Seminar notes: a nanobody against the DNA repair endonuclease PdeM, one variant at a time

The target was PdeM, a ligase-associated DNA damage response endonuclease from Rhodospirillales, and the binder was a nanobody. Residues are numbered sequentially along each chain as shown.

Target sequence: MNPAPFHIAGERVMLDPAGVLYWPAAKLLAVADLHLEKGSASARRGALVPPWDSRMTLDRLVQRVGFWRPDIVVALGDSFHDRDGPARLPTAEADRLRRIAAAARLFWVLGNHDPVPPAGLPGEHGETFQLGPLAFRHESHGRRPLPRDEAERAEICGHHHPKAKITTRGGTISRPCFVADAGRMIMPAFGAYTGGLDVLHPAISGLFPRGGRAFLLGSERLFSFGLAEIRAASS

Starting nanobody: DVQLQESGGGLVQAGGSLRLSCAASGSIDDFIAVGWWRQAPGKEREFVARIRPDGRTYLADSVKGRFTISIDSAENTLALQMNRLKPEDTAVYYCFAVGDELYWGQGTQVTVSS

Computed backbone of the complex, before any changes:
């Protein structure tokens, strides 16, 4: 794993190939769109999705928390696939979240639709987590306006599950990515079995009218491309 | 398997002080964090304080300025110094350690009389 630095609002953050963001000055780890219990929700409706998806997702999260050793962990909303997901979470997986909350301040950012805090699980909650110049929210204020702290200079968001296409020797593939400019970042979805939206789709590209960069998740490192570069290659 | 043993609980008058101690079977320096939770009668368990081996601490707002958490690496013990105790601090205090799992002690009773 070879994390890459990025500067936003005068702050240095580390983009992790596993799809998390670490902010060294704050010792803060951010993760977007966990979608825990998606498999069990789908199985109850007869879908063919493995029921152990939360274990796989939390295994990955625990590994990155162990690596970065943050003081603060922020989950950027859509942490459970549905509102009954916390009740379906196996005790072993709930205990892993309790372990994270014992080692770090855990904050659940609530989504843009009347979502409830995860019942029976530890942590604080709110619509936005503000620290210094950075605001952590589920959806960009450019799409869903929320009250803003006067100290805010940039936002870190999830929601859109951004993906970008790259050309490889074997053809074109689509990869989860971070998308960012000087004042806004959208994080890739962390959860298993998540769909995604291409960075050129207007719902994402409209948030970066002056351009920006995509940081595509590789197995060992990130691959960086300008949004204008990606757009030109697709035409 | 990690074993944690609390000591130092008891009865104290409001405004008084107590020092809780926690001995661990493994090296405290090998954990991600160690600390204290408490549970008052009829209430859910509440975070009190944690400390990392590098000395970084975090305390709940309800105890900031009154409680101090520390590690003695030479004695391999965790301590909670509780000053200016209030009746609201009455609870069973549990030592915890974060390693490959979350480990708990059996708890020690603290009772603060008015």
């Amino acid at each position: 794993m070879n994390p890459a630095p990025f500067h936003i609002a005068g702050e240095r953050v580390m983009l992790d190939p596993a799809g998390v963001l670490y902010w060294p000055a704050a010792k803060l780890l951010a993760v977007a769109d966990l979608h825990l219990e998606k498999g069990s929700a789908s199985a109850r409706r007869g879908a063919l999705v493995p029921p152990w998806d939360s274990r796989m997702t939390l295994d990955r999260l625990v590994q990155r928390v162990g690596f970065w050793r943050p003081d603060i962990v922020v989950a950027l909303g859509d942490s459970f696939h549905d509102r009954d997901g916390p009740a379906r979470l196996p005790t072993a997986e709930a205990d892993r979240l309790r372990r994270i909350a014992a080692a770090a301040r855990l904050f659940w950012v609530l989504g843009n639709h009347d979502p409830v805090p995860p019942a029976g699980l530890p942590g604080e909650h709110g619509e936005t987590f503000q620290l210094g110049p950075l605001a952590f929210r589920h959806e960009s204020h450019g799409r869903r306006p929320l009250p803003r702290d006067e100290a805010e200079r940039a936002e870190i968001c999830g929601h859109h599950h951004p993906k970008a296409k790259i050309t490889t020797r074997g053809g074109t593939i689509s990869r989860p990515c971070f998308v960012a400019d000087a004042g806004r970042m959208i994080m890739p979805a962390f959860g298993a079995y998540t769909g995604g939206l291409d960075v050129l789709h207007p719902a994402i590209s409209g948030l970066f009218p002056r351009g920006g960069r995509a940081f595509l998740l590789g197995s060992e490192r990130l691959f960086s491309f300008g949004l204008a570069e990606i757009r030109a290659a697709s035409s | 398997d990690v074993q944690l043993q609390e000591s130092g609980g008891g009865l104290v008058q409001a405004g008084g002080s107590l020092r809780l101690s926690c001995a661990a079977s493994g090296s405290i320096d090998d954990f991600i964090a160690v600390g204290w939770w408490r549970q008052a009668p009829g209430k859910e368990r509440e975070f009190v304080a944690r400390i990392r081996p590098d000395g970084r601490t975090y305390l709940a707002d309800s105890v900031k300025g009154r409680f101090t958490i520390s590690i003695d690496s030479a004695e391999n013990t965790l301590a909670l110094q509780m000053n200016r105790l209030k009746p609201e601090d009455t609870a069973v205090y549990y030592c915890f350690a974060v390693g490959d799992e979350l480990y708990w002690g059996q708890g020690t009773q603290v009772t603060v009389s008015s």

Every structure and every outcome described here was computed by a model; none was measured in a laboratory.

We began in the nanobody's second binding loop, CDR2, with the swap p.Arg52Gln. In the starting design, Arg52 hydrogen-bonded to the backbone of the target's Pro70 and Ala103 and formed a salt bridge with the target's Asp71. The variant is predicted to be strongly deleterious, so the starting design remained the running best. The model could not place Gln52 with confidence. A likely reason is charge: glutamine is polar but neutral, so it cannot replace a salt bridge to an aspartate.

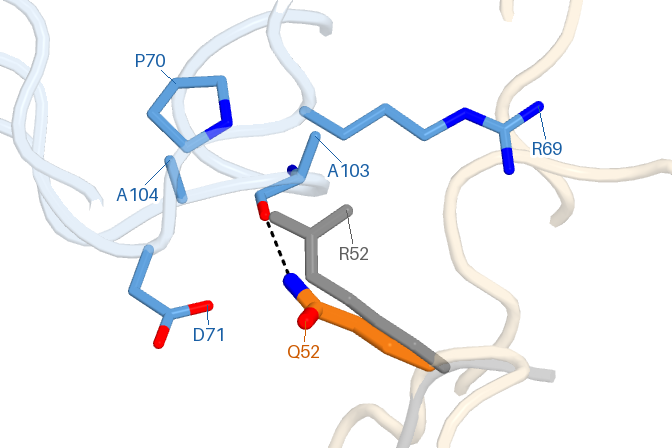
p.Arg52Gln beside the target's Asp71, Pro70 and Ala103, with the old side chain in gray, the new one in orange and the target's residues in blue. Throughout, dashed lines are the polar contacts of just the one model drawn; some don't hold up in repeat predictions, and the text doesn't count them.

The next variant combined p.Val34Leu, in CDR1, with p.Tyr58Trp, in CDR2. Val34 had no steady contact with the target, and Tyr58 made only marginal contact with the target's Arg105 and Glu124. Together the swaps are predicted to be strongly beneficial, and both were carried into the running best. Leu34 still touched nothing on the target, while Trp58 now lay against Asp71. The nanobody's framework residue Trp37 also gained a contact with the target's Pro122, although Arg50 lost its hydrogen bond to the backbone of Ala103. The larger aromatic surface of Trp58 probably helped, but the two swaps were never separated.

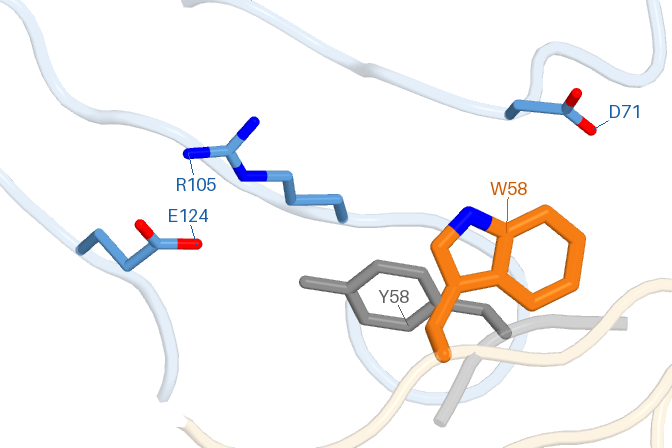
p.Tyr58Trp with the target's Asp71, Arg105 and Glu124.

Then came p.Arg56Tyr, also in CDR2. Arg56 packed along the target's Lys27 and formed a second salt bridge with Asp71. On its own, this swap is predicted to be strongly deleterious, and the running best did not change. No confident placement was found for Tyr56. Tyrosine offers an aromatic ring but no positive charge, so the loss of the ionic partner for Asp71 is a reasonable explanation.

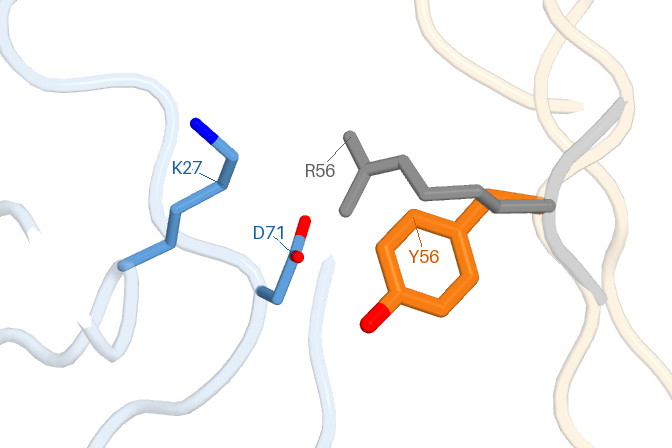
p.Arg56Tyr, laid onto the earlier design's pose, near the target's Lys27 and Asp71.

What if the charge at that position was kept? This variant paired p.Arg56Lys with p.Glu101Tyr in CDR3, the third binding loop. Glu101 had only grazed the target's Arg99. The pair is predicted to be strongly deleterious, and neither swap was kept. Yet Lys56 still formed the salt bridge with Asp71, and Tyr101 grazed Arg99 much as the glutamate had. Lys56 did sit close to the like-charged Lys27, but the contacts do not really account for so large a drop, nor do they say which swap caused it.

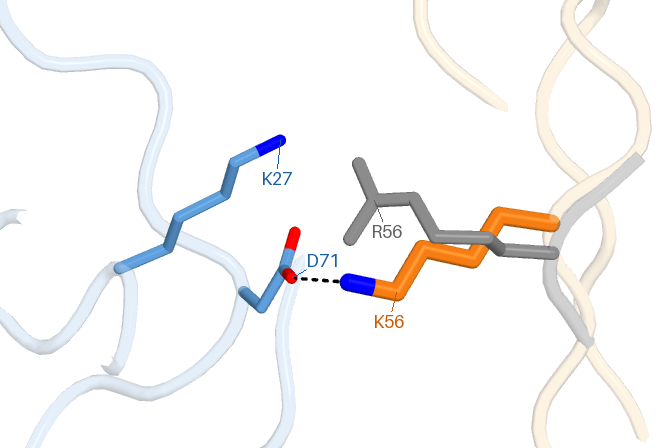
p.Arg56Lys between the target's Lys27 and Asp71.

We moved to Arg50, again in CDR2, with p.Arg50Tyr and p.Gly99Asn together. In the running best, Arg50 hydrogen-bonded to the backbone of the target's Ala101 and packed against Ala103 and Ala104. Gly99, in CDR3, made slight contact with the target's Arg99. This variant is predicted to be strongly deleterious, leaving the running best as it was. Neither new residue could be placed confidently. Tyrosine lacks arginine's long, charged side chain, which may matter here, but Asn99 could share the blame.

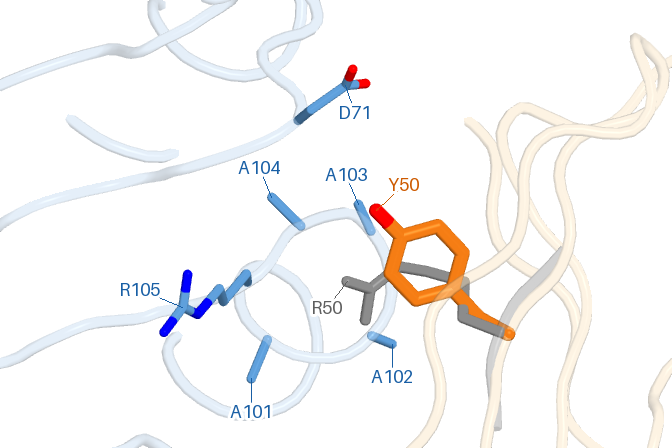
p.Arg50Tyr, laid onto the earlier design's pose, by the target's Ala101, Ala103 and Ala104.

Another pair joined p.Arg52Asn to p.Leu102Val. Arg52 still held Asp71 and the backbone of Pro70 and Ala103, while Leu102, in CDR3, packed against the target's Arg98, Arg99 and Ala102. The result is predicted to be strongly deleterious, and the running best stood. The model settled on no reliable position for either residue. Asparagine is short and neutral, so it cannot restore the salt bridge; valine is also smaller than leucine, and its share of the loss is unknown.

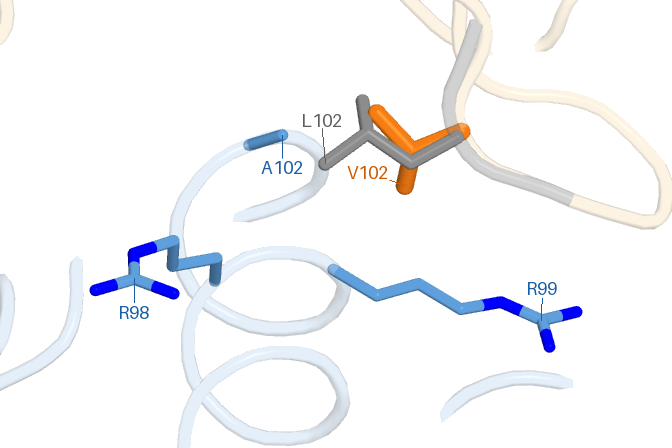
p.Leu102Val, laid onto the earlier design's pose, against the target's Arg98, Arg99 and Ala102.

Next, p.Arg52Lys was tried along with p.Trp58Tyr, which put the original tyrosine back at position 58. The residues being replaced were the arginine bound to Asp71 and the tryptophan packed on that same aspartate. This variant is predicted to be neutral, and the running best kept Arg52 and Trp58. Lys52 reproduced all of the arginine's listed contacts, as its positive charge would allow. Tyr58 hydrogen-bonded to the target's Arg105 and Glu124, but the packing on Asp71 was gone, and so was Trp37's contact with Pro122. Gains and losses may have roughly cancelled.

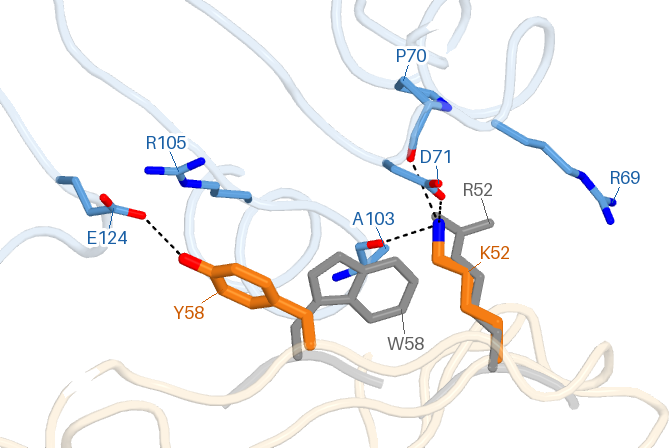
p.Arg52Lys and p.Trp58Tyr around the target's Asp71, Arg105 and Glu124.

The following variant carried p.Arg52Pro and p.Phe96Arg. Arg52 had its usual polar contacts, and Phe96, in CDR3, packed on the target's Ala102. The pair is predicted to be strongly deleterious and was set aside. Neither replacement had a confident position. Proline has no charge to offer Asp71, while Arg96 would bring a positive charge towards a surface that already contains the target's Arg98 and Arg99. Either could have done the harm.

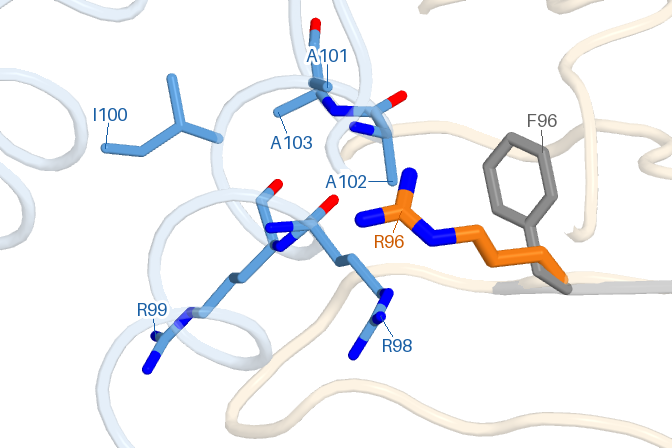
p.Phe96Arg, laid onto the earlier design's pose, near the target's Arg98, Arg99 and Ala102.

Position 96 came up again with p.Phe96Ala, this time beside p.Arg50His. Phe96 touched Ala102, and Arg50 held the backbone of Ala101 while packing on Ala103 and Ala104. Here too the variant is predicted to be strongly deleterious, with no change to the running best and no trustworthy placement for His50 or Ala96. Histidine is shorter than arginine and less reliably charged, which could weaken its hold, though the loss of the phenylalanine ring cannot be ruled out.

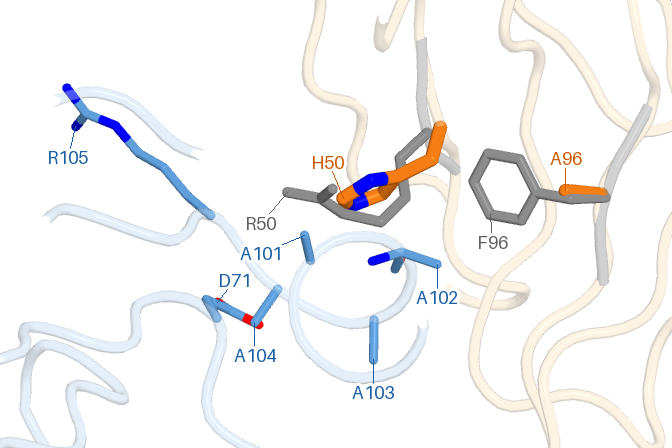
p.Arg50His and p.Phe96Ala, laid onto the earlier design's pose, facing the target's Ala101, Ala102, Ala103 and Ala104.

Now p.Arg52Lys was tested alone, with Trp58 left in place. Arg52 was still making its salt bridge to Asp71 and its hydrogen bonds to the backbone of Pro70 and Ala103. The swap is predicted to be beneficial, and Lys52 joined the running best. It kept every one of those contacts, and Arg50 gained hydrogen bonds to the backbone of Ala102 and Ala104. Preserving the positive charge explains why lysine was tolerated; the extra bonds from Arg50 may explain the gain. With Lys52 present, Trp58 was also favored over Tyr58.

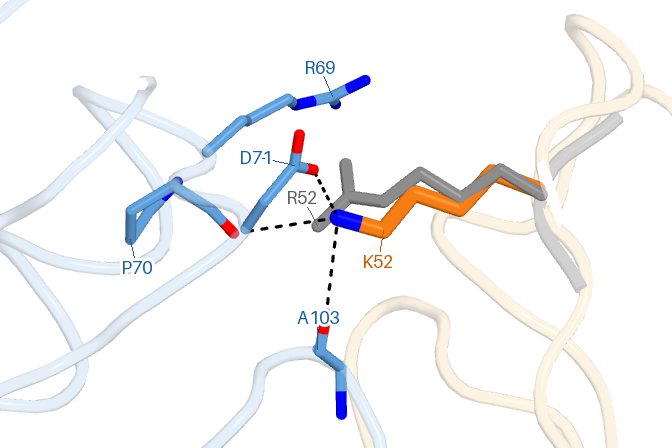
p.Arg52Lys with the target's Asp71, Pro70 and Ala103.

Two CDR3 swaps followed, p.Phe96Thr and p.Gly99Glu. Phe96 packed on Ala102, and the backbone of Gly99 hydrogen-bonded to the target's Arg99. Together they are predicted to be beneficial, and both entered the running best. Thr96 had no steady contact of its own, but the nanobody's Ala33 now packed on Ala103 and Trp37 on Ala102. Glu99 kept the backbone hydrogen bond, and its negative charge may suit the nearby arginines. The credit belongs to the pair.

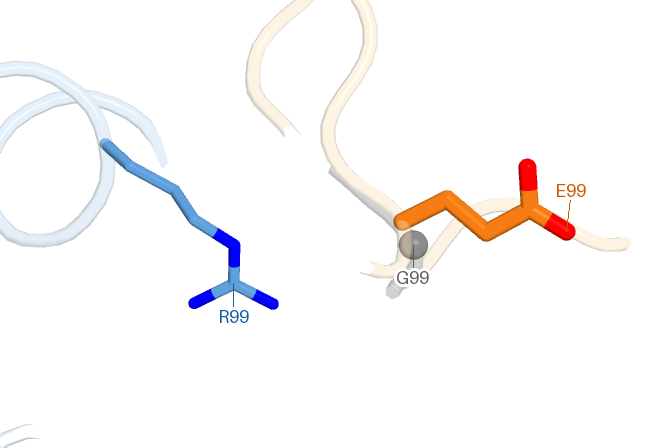
p.Gly99Glu beside the target's Arg99.

The next variant changed p.Ile32Asp in CDR1 and p.Glu99Leu in CDR3. Ile32 only brushed the target's Arg69, Arg99 and Ala103, whereas Glu99 bonded to Arg99 through its backbone. This variant is predicted to be neutral, so Ile32 and Glu99 stayed. Asp32 formed a salt bridge with Arg99, as opposite charges can, and Leu99 retained the backbone bond. That new salt bridge brought no net predicted gain, perhaps because the acidic side chain at 99 had been removed.

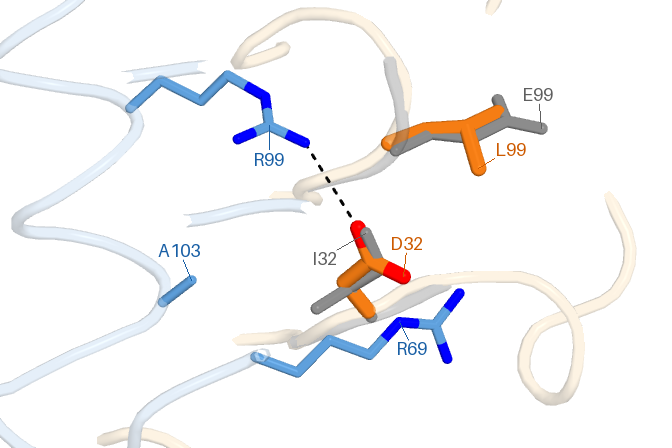
p.Ile32Asp and p.Glu99Leu near the target's Arg69, Arg99 and Ala103.

Arg50 was then replaced outright: p.Arg50Gly, with p.Leu102Ile. By now Arg50 bonded to the backbone of Ala101, Ala102 and Ala104 and packed on Ala102, Ala103 and Ala104; Leu102 lay across Arg98, Arg99 and Ala102. The pair is predicted to be plainly deleterious, and the running best held. Gly50 touched nothing steadily, which fits its lack of a side chain. Ile102 kept Arg99 and Ala102 but lost Arg98, and Lys52 lost its bond to the backbone of Pro70.

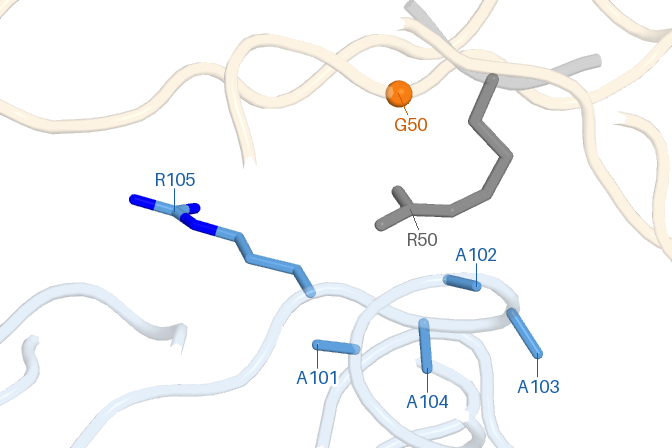
p.Arg50Gly beside the target's Ala101, Ala102, Ala103 and Ala104.

Leu102 was next exchanged for an aromatic residue, p.Leu102Phe, together with p.Glu101Asp. Leu102 packed on Arg98, Arg99 and Ala102, and Glu101 skimmed Arg99. This variant is predicted to be plainly deleterious, and neither swap was retained. Phe102 touched the same three residues, and Asp101 still skimmed Arg99. Elsewhere, Ala33 and Val98 both lost their packing on Ala103. The bulkier ring may have disturbed these neighbors, but the shorter acid was changed too.

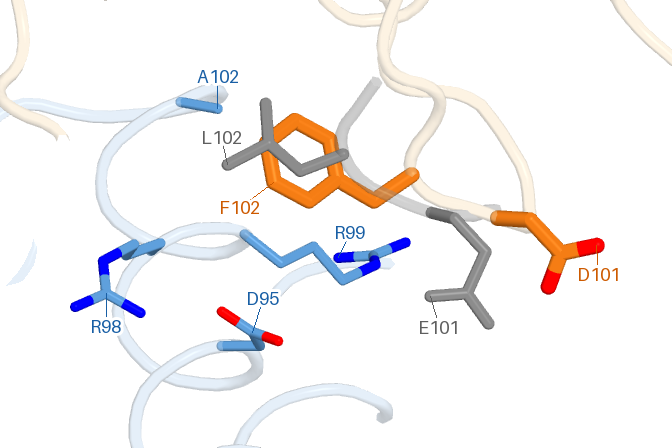
p.Leu102Phe and p.Glu101Asp by the target's Arg98, Arg99 and Ala102.

Phe102 returned with a different partner, p.Val98Gln. Val98, in CDR3, packed on Arg99, Ala102 and Ala103, next to Leu102's own patch. The combination is predicted to be strongly deleterious, and the running best was unchanged. Neither new side chain was placed with confidence. Polar glutamine is a poor match for valine's greasy contacts with the alanines, a plausible but unisolated cause.

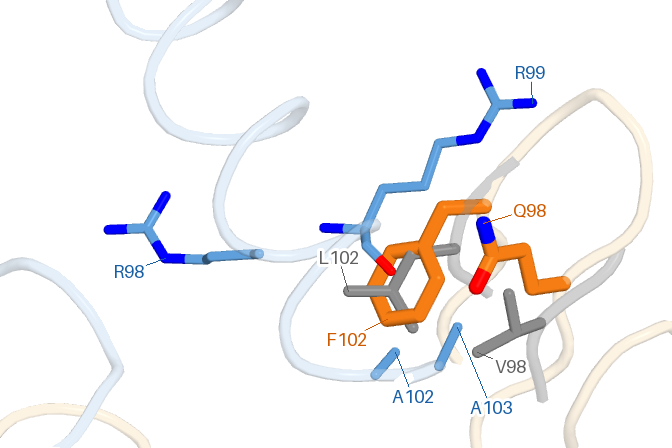
p.Val98Gln and p.Leu102Phe, laid onto the earlier design's pose, against the target's Arg99, Ala102 and Ala103.

One more variant joined p.Ala33Gly, in CDR1, to p.Leu102Ile. Ala33 packed on Ala103, and Leu102 covered Arg98, Arg99 and Ala102. It is predicted to be strongly deleterious, and both original residues stayed. Gly33 lost its steady contact, as might follow from removing a methyl group, and Ile102 again lost Arg98. These small losses do not fully explain the size of the drop.

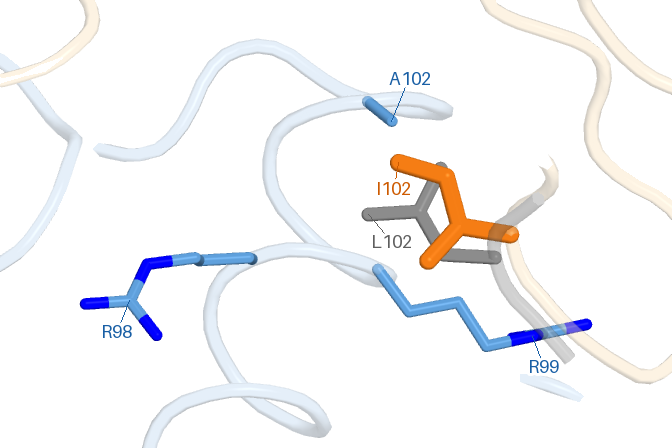
p.Leu102Ile with the target's Arg98, Arg99 and Ala102.

That left the variant carrying Leu34, Lys52, Trp58, Thr96 and Glu99 as the overall best, predicted to be far better than the starting design.

Final nanobody: DVQLQESGGGLVQAGGSLRLSCAASGSIDDFIALGWWRQAPGKEREFVARIKPDGRTWLADSVKGRFTISIDSAENTLALQMNRLKPEDTAVYYCTAVEDELYWGQGTQVTVSS

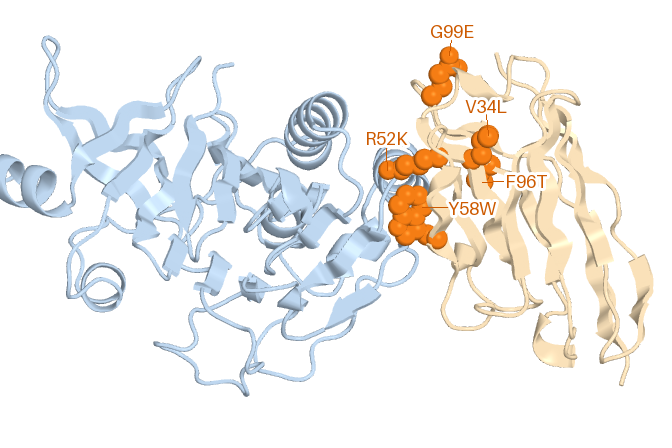
The whole final complex, with the target in pale blue, the nanobody in pale orange and the side chains that differ from the start as orange spheres.

What, then, does this target want from a binder? The predictions favor positive charge opposite Asp71. At position 52, lysine did best, arginine worked, and the uncharged residues tried all failed, glutamine even on its own. At 56, keep arginine: tyrosine alone failed, and lysine failed in company. Position 50 also favors arginine, whose long side chain reaches the backbone of the 101 to 104 stretch, although its replacements were always tested in pairs. At 58, a broad tryptophan is preferred.

Against the helix carrying Arg98, Arg99 and Ala102, the predictions favor compact, greasy side chains: valine at 98 and leucine at 102, with alanine at 33 touching Ala103 nearby. Avoid polar glutamine at 98, and treat valine, isoleucine or phenylalanine at 102 with caution, since none was tested alone. Threonine at 96 and glutamate at 99 did well as a pair, so the advice is to keep them together. Finally, an added contact is not always an added benefit: the salt bridge from Asp32 brought no predicted improvement overall.